The target was a bacterial polyketide cyclase/dehydrase.

Target sequence: MPQVLEQSIQINATATVVERCISDLALMQRWLNPVLRCEPVSESWSTDVGSESRFIIQIPLLKPTLNSVVVERQPGLVVWEFKGFFQGRDRWECQPTEKGTLLLNRFEFDIPNPLVSWGFNTFAASWTKEDMQAQLRRLKRVAENS

Starting minibinder sequence: SNKGFATFLVIYLGTDVGEKYLNGELKGQQIKDAKKRLQLILAMAQKNLAEIEASDDKDRDKKAAALKANIKYIKKVLKKIDND

Modelled complex:
């Protein structure tokens, strides 16, 4: 069954600035968990529909990798579909507000293997929520200091 | 801390390699490489179990059960590789 993690954060920056934080690779590297490396499959990074990327977890010897592709793109909206040890969709939406931008993230995923699912729910689920919140707080700092 | 997530990744990787073998997706040298990876992953899982069992984590028994299941799975796959 798919799991859904939804989080939001109010950011005191314009929707254009916040969108750049979720679409520009150099800015993404400033707020992603530092153990993660994101790289394009092609020669250059893009958030156009069909653009492919890899998220590599830099654990020595193992280096688990998520493969992703942009499946939806509009002003203020990027949706990646991913495969690897999770499969699903990662949705990022910037909504303009009077104080700046409300950034919404919906991470919808499934872990088909029951042993892997058990391991995730036992060891990683609450840390994943906390890490996602920490990422939003780092993104807020990057956006507001731009 | 990444410790819980790192523990989960050990479980995932052991299961992923094991399932690829069991589903017939590996051939020749890939099987030998998978055995070496599973032996490394097993050692990491056993270390993680020892650390959890020595801890006063409130979820210790739950975490140990998941690690024991992972270890049992990896050992089963390794035995099957040796018998095939």
């Amino acid at each position: 069954m798919p799991q859904v993690l939804e989080q939001s954060i109010q950011i005191n920056a314009t929707a254009t600035v916040v969108e750049r934080c979720i679409s520009d690779l150099a800015l993404m590297q400033r707020w992603l968990n530092p153990v993660l490396r994101c790289e394009p499959v092609s020669e250059s990074w893009s958030t156009d529909v069909g653009s492919e990327s890899r998220f590599i977890i830099q654990i020595p010897l193992l280096k688990p990798t998520l493969n992703s592709v942009v499946v939806e793109r509009q002003p203020g909206l990027v949706v990646w579909e991913f495969k690897g040890f999770f499969q699903g969709r990662d949705r990022w939406e910037c909504q303009p507000t009077e104080k700046g931008t409300l950034l919404l993230n919906r991470f919808e995923f499934d872990i088909p293997n029951p042993l892997v699912s058990w391991g995730f729910n036992t060891f990683a689920a609450s840390w994943t929520k906390e890490d996602m919140q920490a990422q939003l707080r780092r993104l807020k700092r990057v956006a507001e200091n731009s | 801390s990444n410790k819980g997530f790192a523990t989960f990744l050990v479980i995932y990787l052991g299961t992923d390699v094991g399932e690829k073998y069991l589903n017939g997706e590996l051939k020749g040298q890939q099987i030998k490489d998978a055995k070496k990876r599973l032996q490394l992953i097993l050692a990491m899982a056993q270390k993680n179990l020892a650390e959890i069992e020595a801890s006063d984590d409130k979820d210790r028994d739950k975490k140990a059960a998941a690690l024991k299941a992972n270890i049992k799975y990896i050992k089963k796959v390794l035995k099957k590789i040796d018998n095939d």

Every structure here, and every gain, loss or tie, was computed rather than measured.

## Variant 1: F8Q and K63W

Applied to the starting binder, F8Q and K63W together were predicted to be highly detrimental to binding. In helix 1, F8 had nestled among the target's F86, V116, G119, F120 and A124, while K63 in helix 3 lay against target T122 and F123. The variant could not be placed reliably on the target. A polar glutamine probably suited that greasy pocket poorly, but the bulky tryptophan may have shared the blame. The starting design remained the baseline.

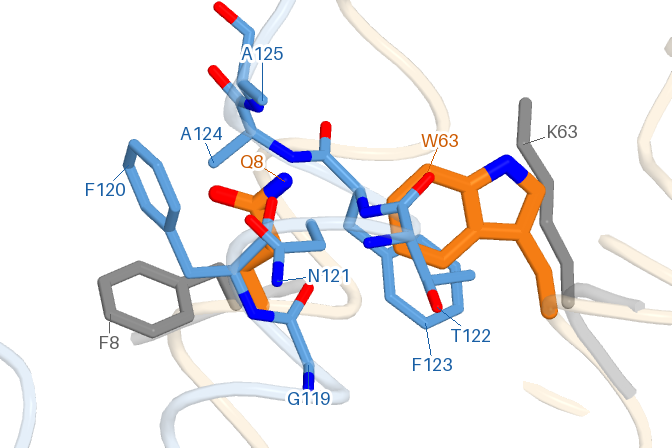
F8Q and K63W laid onto the earlier pose near target G119, F120, T122 and F123, with old side chains gray, new ones orange and target residues blue. These views use one predicted model apiece and draw its polar contacts as dashes; the text counts only contacts that most of the models share.

## Variant 2: Y12E

The predicted outcome of Y12E, in helix 1, was a loss of binding. Glutamate still reached the target's F85 and V116, as tyrosine had, but binder L40 parted from target L61. A charged group was presumably a poorer partner than an aromatic ring for these nonpolar neighbours, and Y12 stayed.

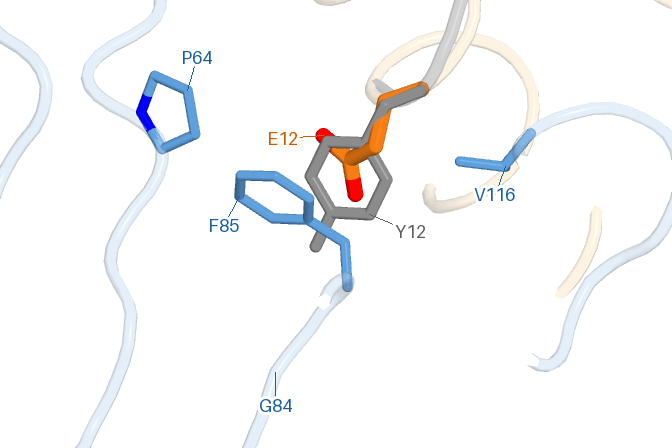
Y12E beside target P64, G84, F85 and V116.

## Variant 3: T15F

Our model estimated that T15F diminished binding. This helix 1 position kept its contact with target V116 and added N113. Over in helix 3, binder K62 met target T122, but binder Y73 lost target L115. The large ring may have crowded this edge of the site, and the mutation was dropped.

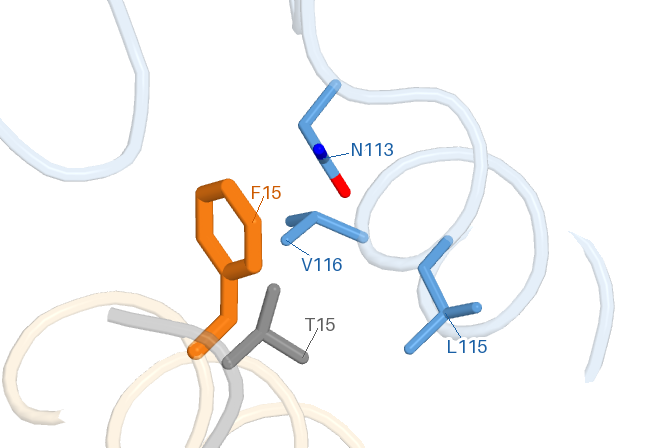
T15F near target N113, L115 and V116.

## Variant 4: N2Q

N2Q was predicted to be beneficial for binding. At the beginning of helix 1, asparagine had only grazed the target's N33, V35 and W127, whereas glutamine, longer by one methylene, rested against W127. Elsewhere, binder F8 gained target I111, binder Y12 gained target G84, and binder R37 formed a hydrogen bond to the backbone of target L62, although binder L9 lost target I59. The extra reach may have helped the whole binder settle. This variant became the baseline.

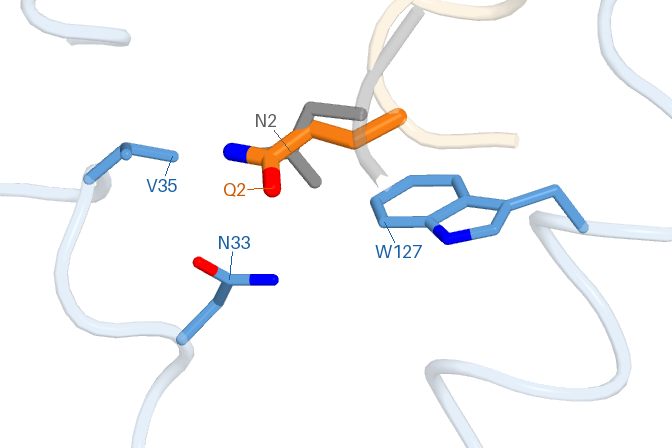
N2Q with target N33, V35 and W127.

## Variant 5: S1R

For S1R, in the binder's opening loop, the computed outcome was a large loss. Serine had merely brushed target W127, and arginine made a backbone hydrogen bond to it. Binder L9 and I11 picked up target I59 and G119, but binder F5, F8 and Y12 lost target A124, I111 and G84, respectively. The new contacts apparently did not repay the poorer seating of those aromatic rings, so S1 stayed.

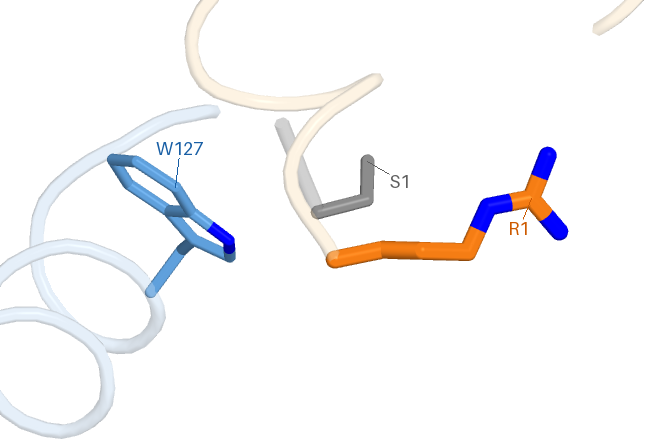
S1R next to target W127.

## Variant 6: F8W

Our model estimated that F8W boosted binding. Tryptophan kept all of phenylalanine's partners on the target, namely F85, F86, I111, V116, G119, F120 and A124, and added a hydrogen bond to the V116 backbone. Binder A66 did lose target T122. An indole offers a broad nonpolar face along with an NH donor, which plausibly suited a greasy pocket with a backbone carbonyl in reach. W8 joined Q2 in the baseline.

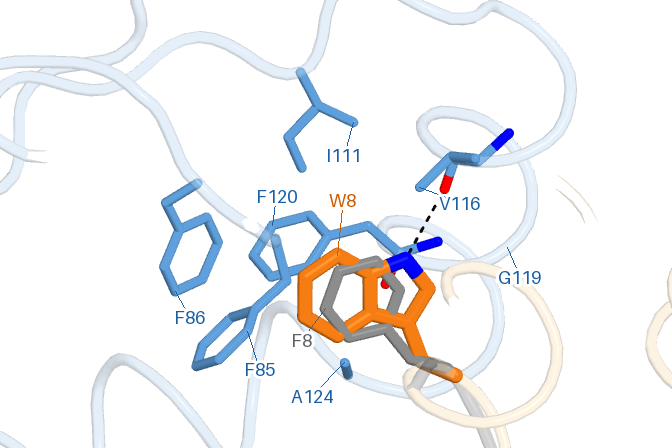
F8W among target F85, F86, I111, V116, G119, F120 and A124.

## Variant 7: F5Y and R37L

Applied together, F5Y and R37L were predicted to harm binding severely. In helix 1, F5 had touched the target's I57, A124 and W127. In helix 2, R37 had leaned on target L62 and hydrogen-bonded to the backbones of L61 and L62. No trustworthy pose emerged for the variant. Leucine's side chain cannot make those bonds, and tyrosine brought a hydroxyl to a nonpolar patch, so either could have been responsible. Neither was kept.

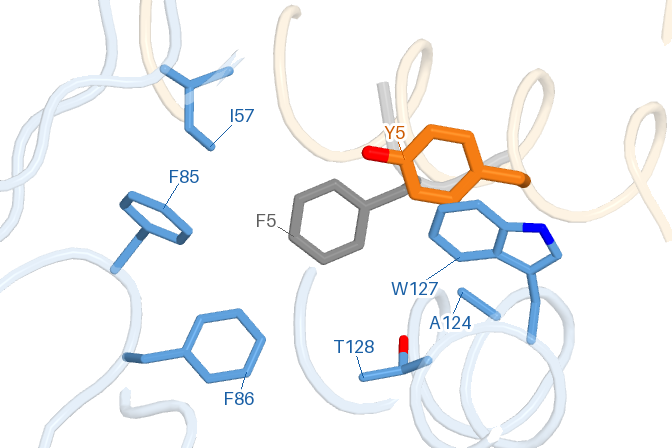
F5Y near target I57, F85, A124 and W127.

## Variant 8: F5V

The modelled result of F5V was a steep fall in binding. Valine still touched the target's A124 and W127 but no longer reached I57. Binder W8 and Y12 also lost target I111 and G84, and binder R37 lost its bond to target L61. Being small and branched near the backbone, valine probably filled the space poorly and may have favored the helix less. F5 remained.

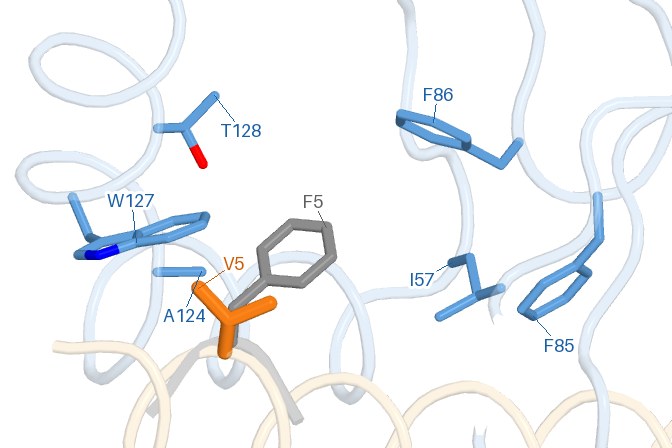
F5V with target I57, F85, A124 and W127.

## Variant 9: K63L

By our model's estimate, K63L greatly diminished binding. The binder's lysine had spanned target T122 and F123, while leucine touched only F123. Packing around that target ring shifted, with binder K62 and A66 gaining contact as T7 and I11 lost it, and binder A65 also left target W118. Lysine's long, flexible chain seemed to fit here better than a branched hydrophobe, and it stayed.

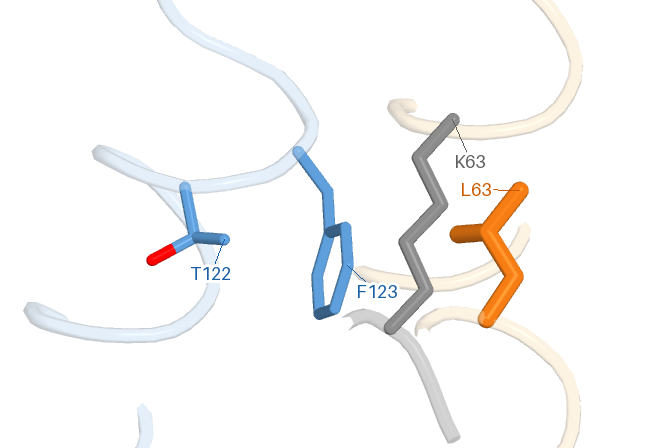
K63L beside target T122 and F123.

## Variant 10: W8F and K63R

The pair W8F and K63R was predicted to be strongly detrimental. Returning to phenylalanine gave up target I111 and the hydrogen bond to target V116. Arginine kept the target's T122 and F123, though binder A65 and L67 lost target W118 and F123 amid other shifts. The earlier comparison at position 8 accounted for part of the loss. Its size suggested that arginine also hurt, but K63R was not tested alone. The baseline held.

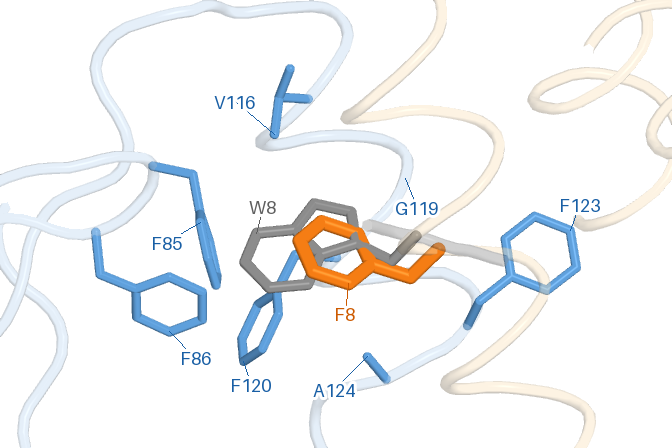
W8F among target F85, F86, V116, G119, F120 and A124.

## Variant 11: L13E and T15V

The predicted outcome of L13E with T15V, both in helix 1, was an improvement in binding. Glutamate kept leucine's contacts with the target's L62 and P64, perhaps through its methylenes. Valine retained threonine's contact with target V116 and added N113 and L115, while binder I41 gained target L62. Swapping a hydroxyl for a methyl may have suited this mostly nonpolar edge without phenylalanine's bulk, although neither mutation could be credited separately. Both entered the baseline.

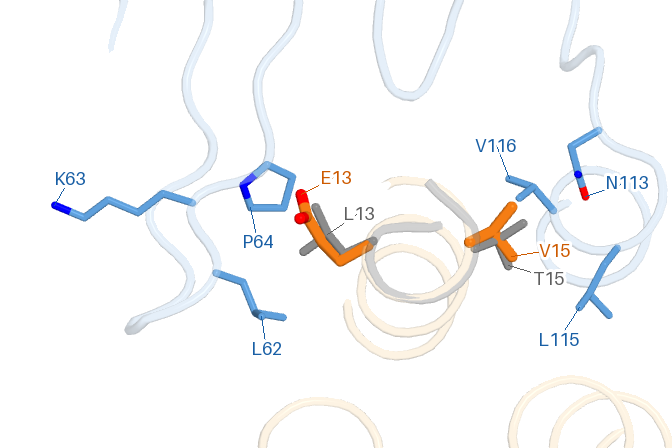
L13E and T15V with target L62, P64, N113, L115 and V116.

## Variant 12: W8Y

Our model estimated that W8Y sharply reduced binding. Tryptophan had filled the pocket around the target's F86, I111 and F120 and bonded to the V116 backbone. With tyrosine there was no dependable pose from which to read contacts. Its hydroxyl may have pointed into nonpolar surroundings, unable to stand in for the indole NH. W8 was retained.

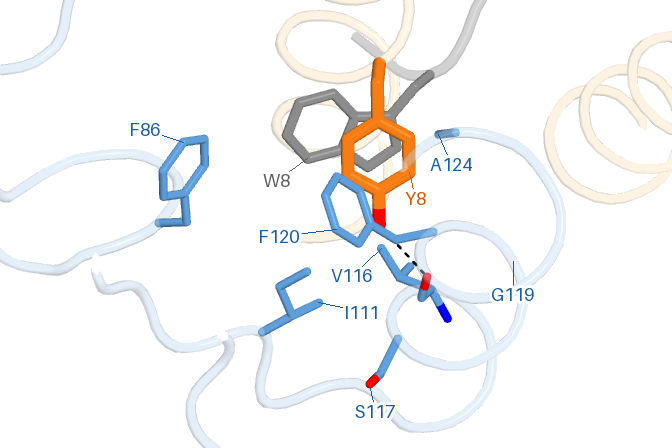
W8Y near target F86, I111, V116 and F120.

## Variant 13: Y12R

Y12R was predicted to be very damaging to binding. Tyrosine had rested on the target's G84, F85 and V116. Arginine kept F85 and V116 and hydrogen-bonded to the G84 backbone, but binder W8 lost target I111. With both charges having fared worse here, the position appeared to prefer a neutral ring, even over an extra hydrogen bond. Y12 stayed.

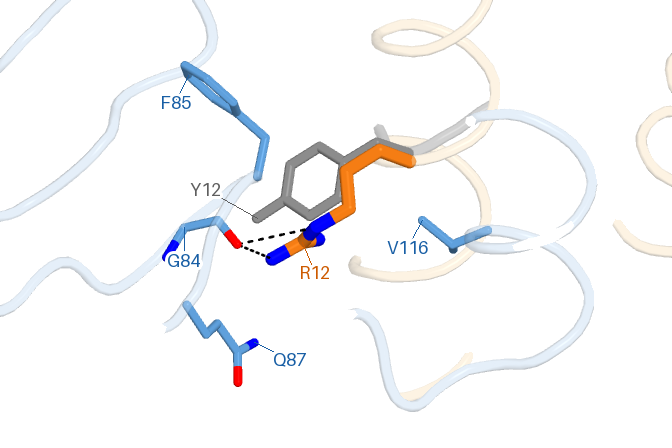
Y12R beside target G84, F85, Q87 and V116.

## Variant 14: F5L and N70Y

For F5L with N70Y, the computed outcome was weaker binding. Leucine kept phenylalanine's contact with target W127 and added I57, while position 70 in helix 3 only skimmed target L115 before and after. However, binder W8 lost target I111, binder E13 lost target P64, and binder R37 lost its bond to target L62. This loosening resembled that with F5V, though N70Y could have contributed. Both were set aside.

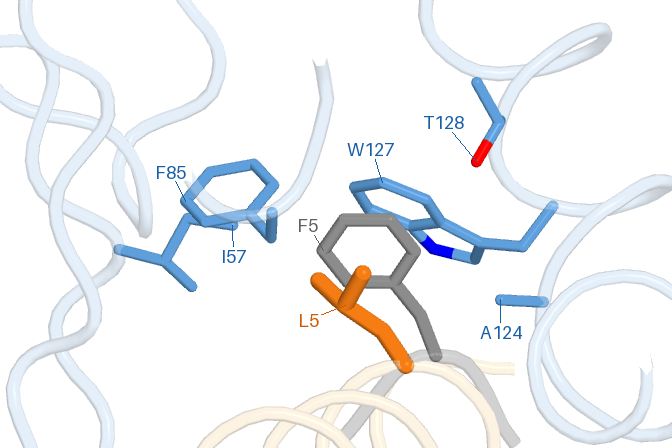
F5L among target I57, F85, A124 and W127.

## Variant 15: L40W and A66N

Our model estimated that L40W with A66N lowered binding. In helix 2, position 40 kept target L61 and added L62. In helix 3, position 66 kept target W118 and added F123. Binder N70 gained target L115, while binder A65 lost target W118. These contacts, mostly gains, did not explain the decline, and neither mutation was carried forward.

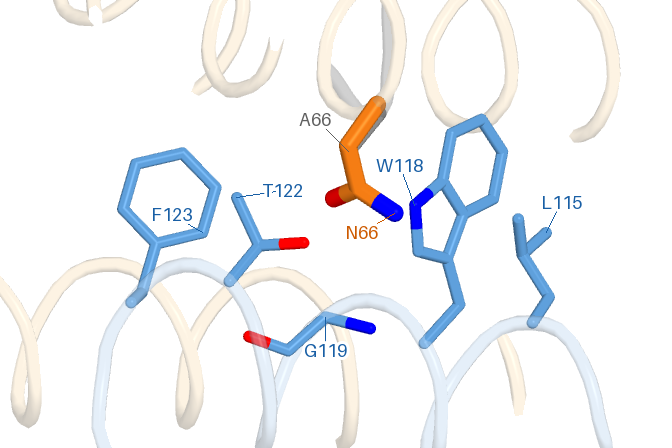
A66N near target L115, W118, T122 and F123.

## Variant 16: A69M

A69M, in helix 3, was predicted to be roughly neutral for binding. Methionine kept alanine's contact with target W118 and reached L115, but binder Y73 lost that same leucine. One contact seemed simply to replace another, and the baseline stood.

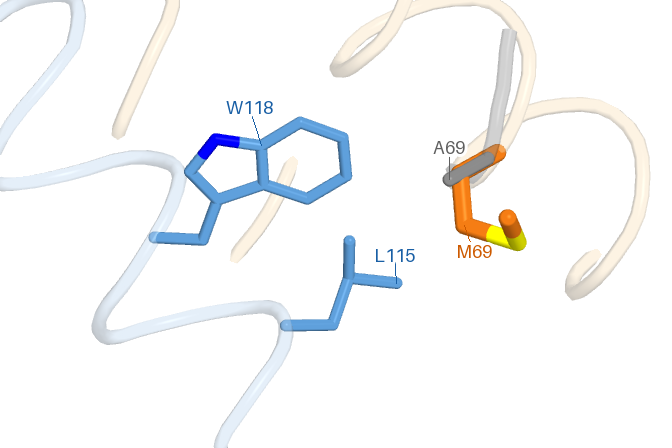
A69M beside target L115 and W118.

## What the target wanted

The best design carried N2Q, F8W, L13E and T15V. It was predicted to bind far better than the start, with a confidently modelled interface.

Final sequence: SQKGFATWLVIYEGVDVGEKYLNGELKGQQIKDAKKRLQLILAMAQKNLAEIEASDDKDRDKKAAALKANIKYIKKVLKKIDND

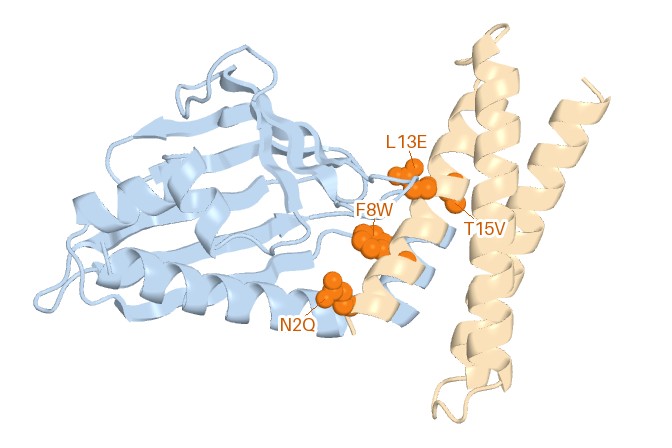
The whole final complex, with the target pale blue, the binder pale orange and the side chains changed by N2Q, F8W, L13E and T15V as orange spheres.

The predictions favored an aromatic face on the binder's first helix. Tryptophan at 8 filled the target's nonpolar pocket and bonded to its V116 backbone, flanked by phenylalanine at 5 against target W127 and tyrosine at 12 against target G84, F85 and V116. They also favored glutamine at 2 to reach target W127 and, as a pair, glutamate at 13 with a compact valine at 15.

The other helices supported this face. Binder R37 bonded to the backbone of the target's L61 and L62 loop, with nonpolar binder L40, I41 and M44 alongside. A flexible lysine at binder position 63 lay across target T122 and F123, and small alanines sat against target W118.

The predictions argued against tyrosine at 8, valine at 5, charge at 12, a bulky ring at 15, arginine at 1 and leucine at 63. An added contact or hydrogen bond tended not to help when it came at the expense of the aromatic packing along helix 1.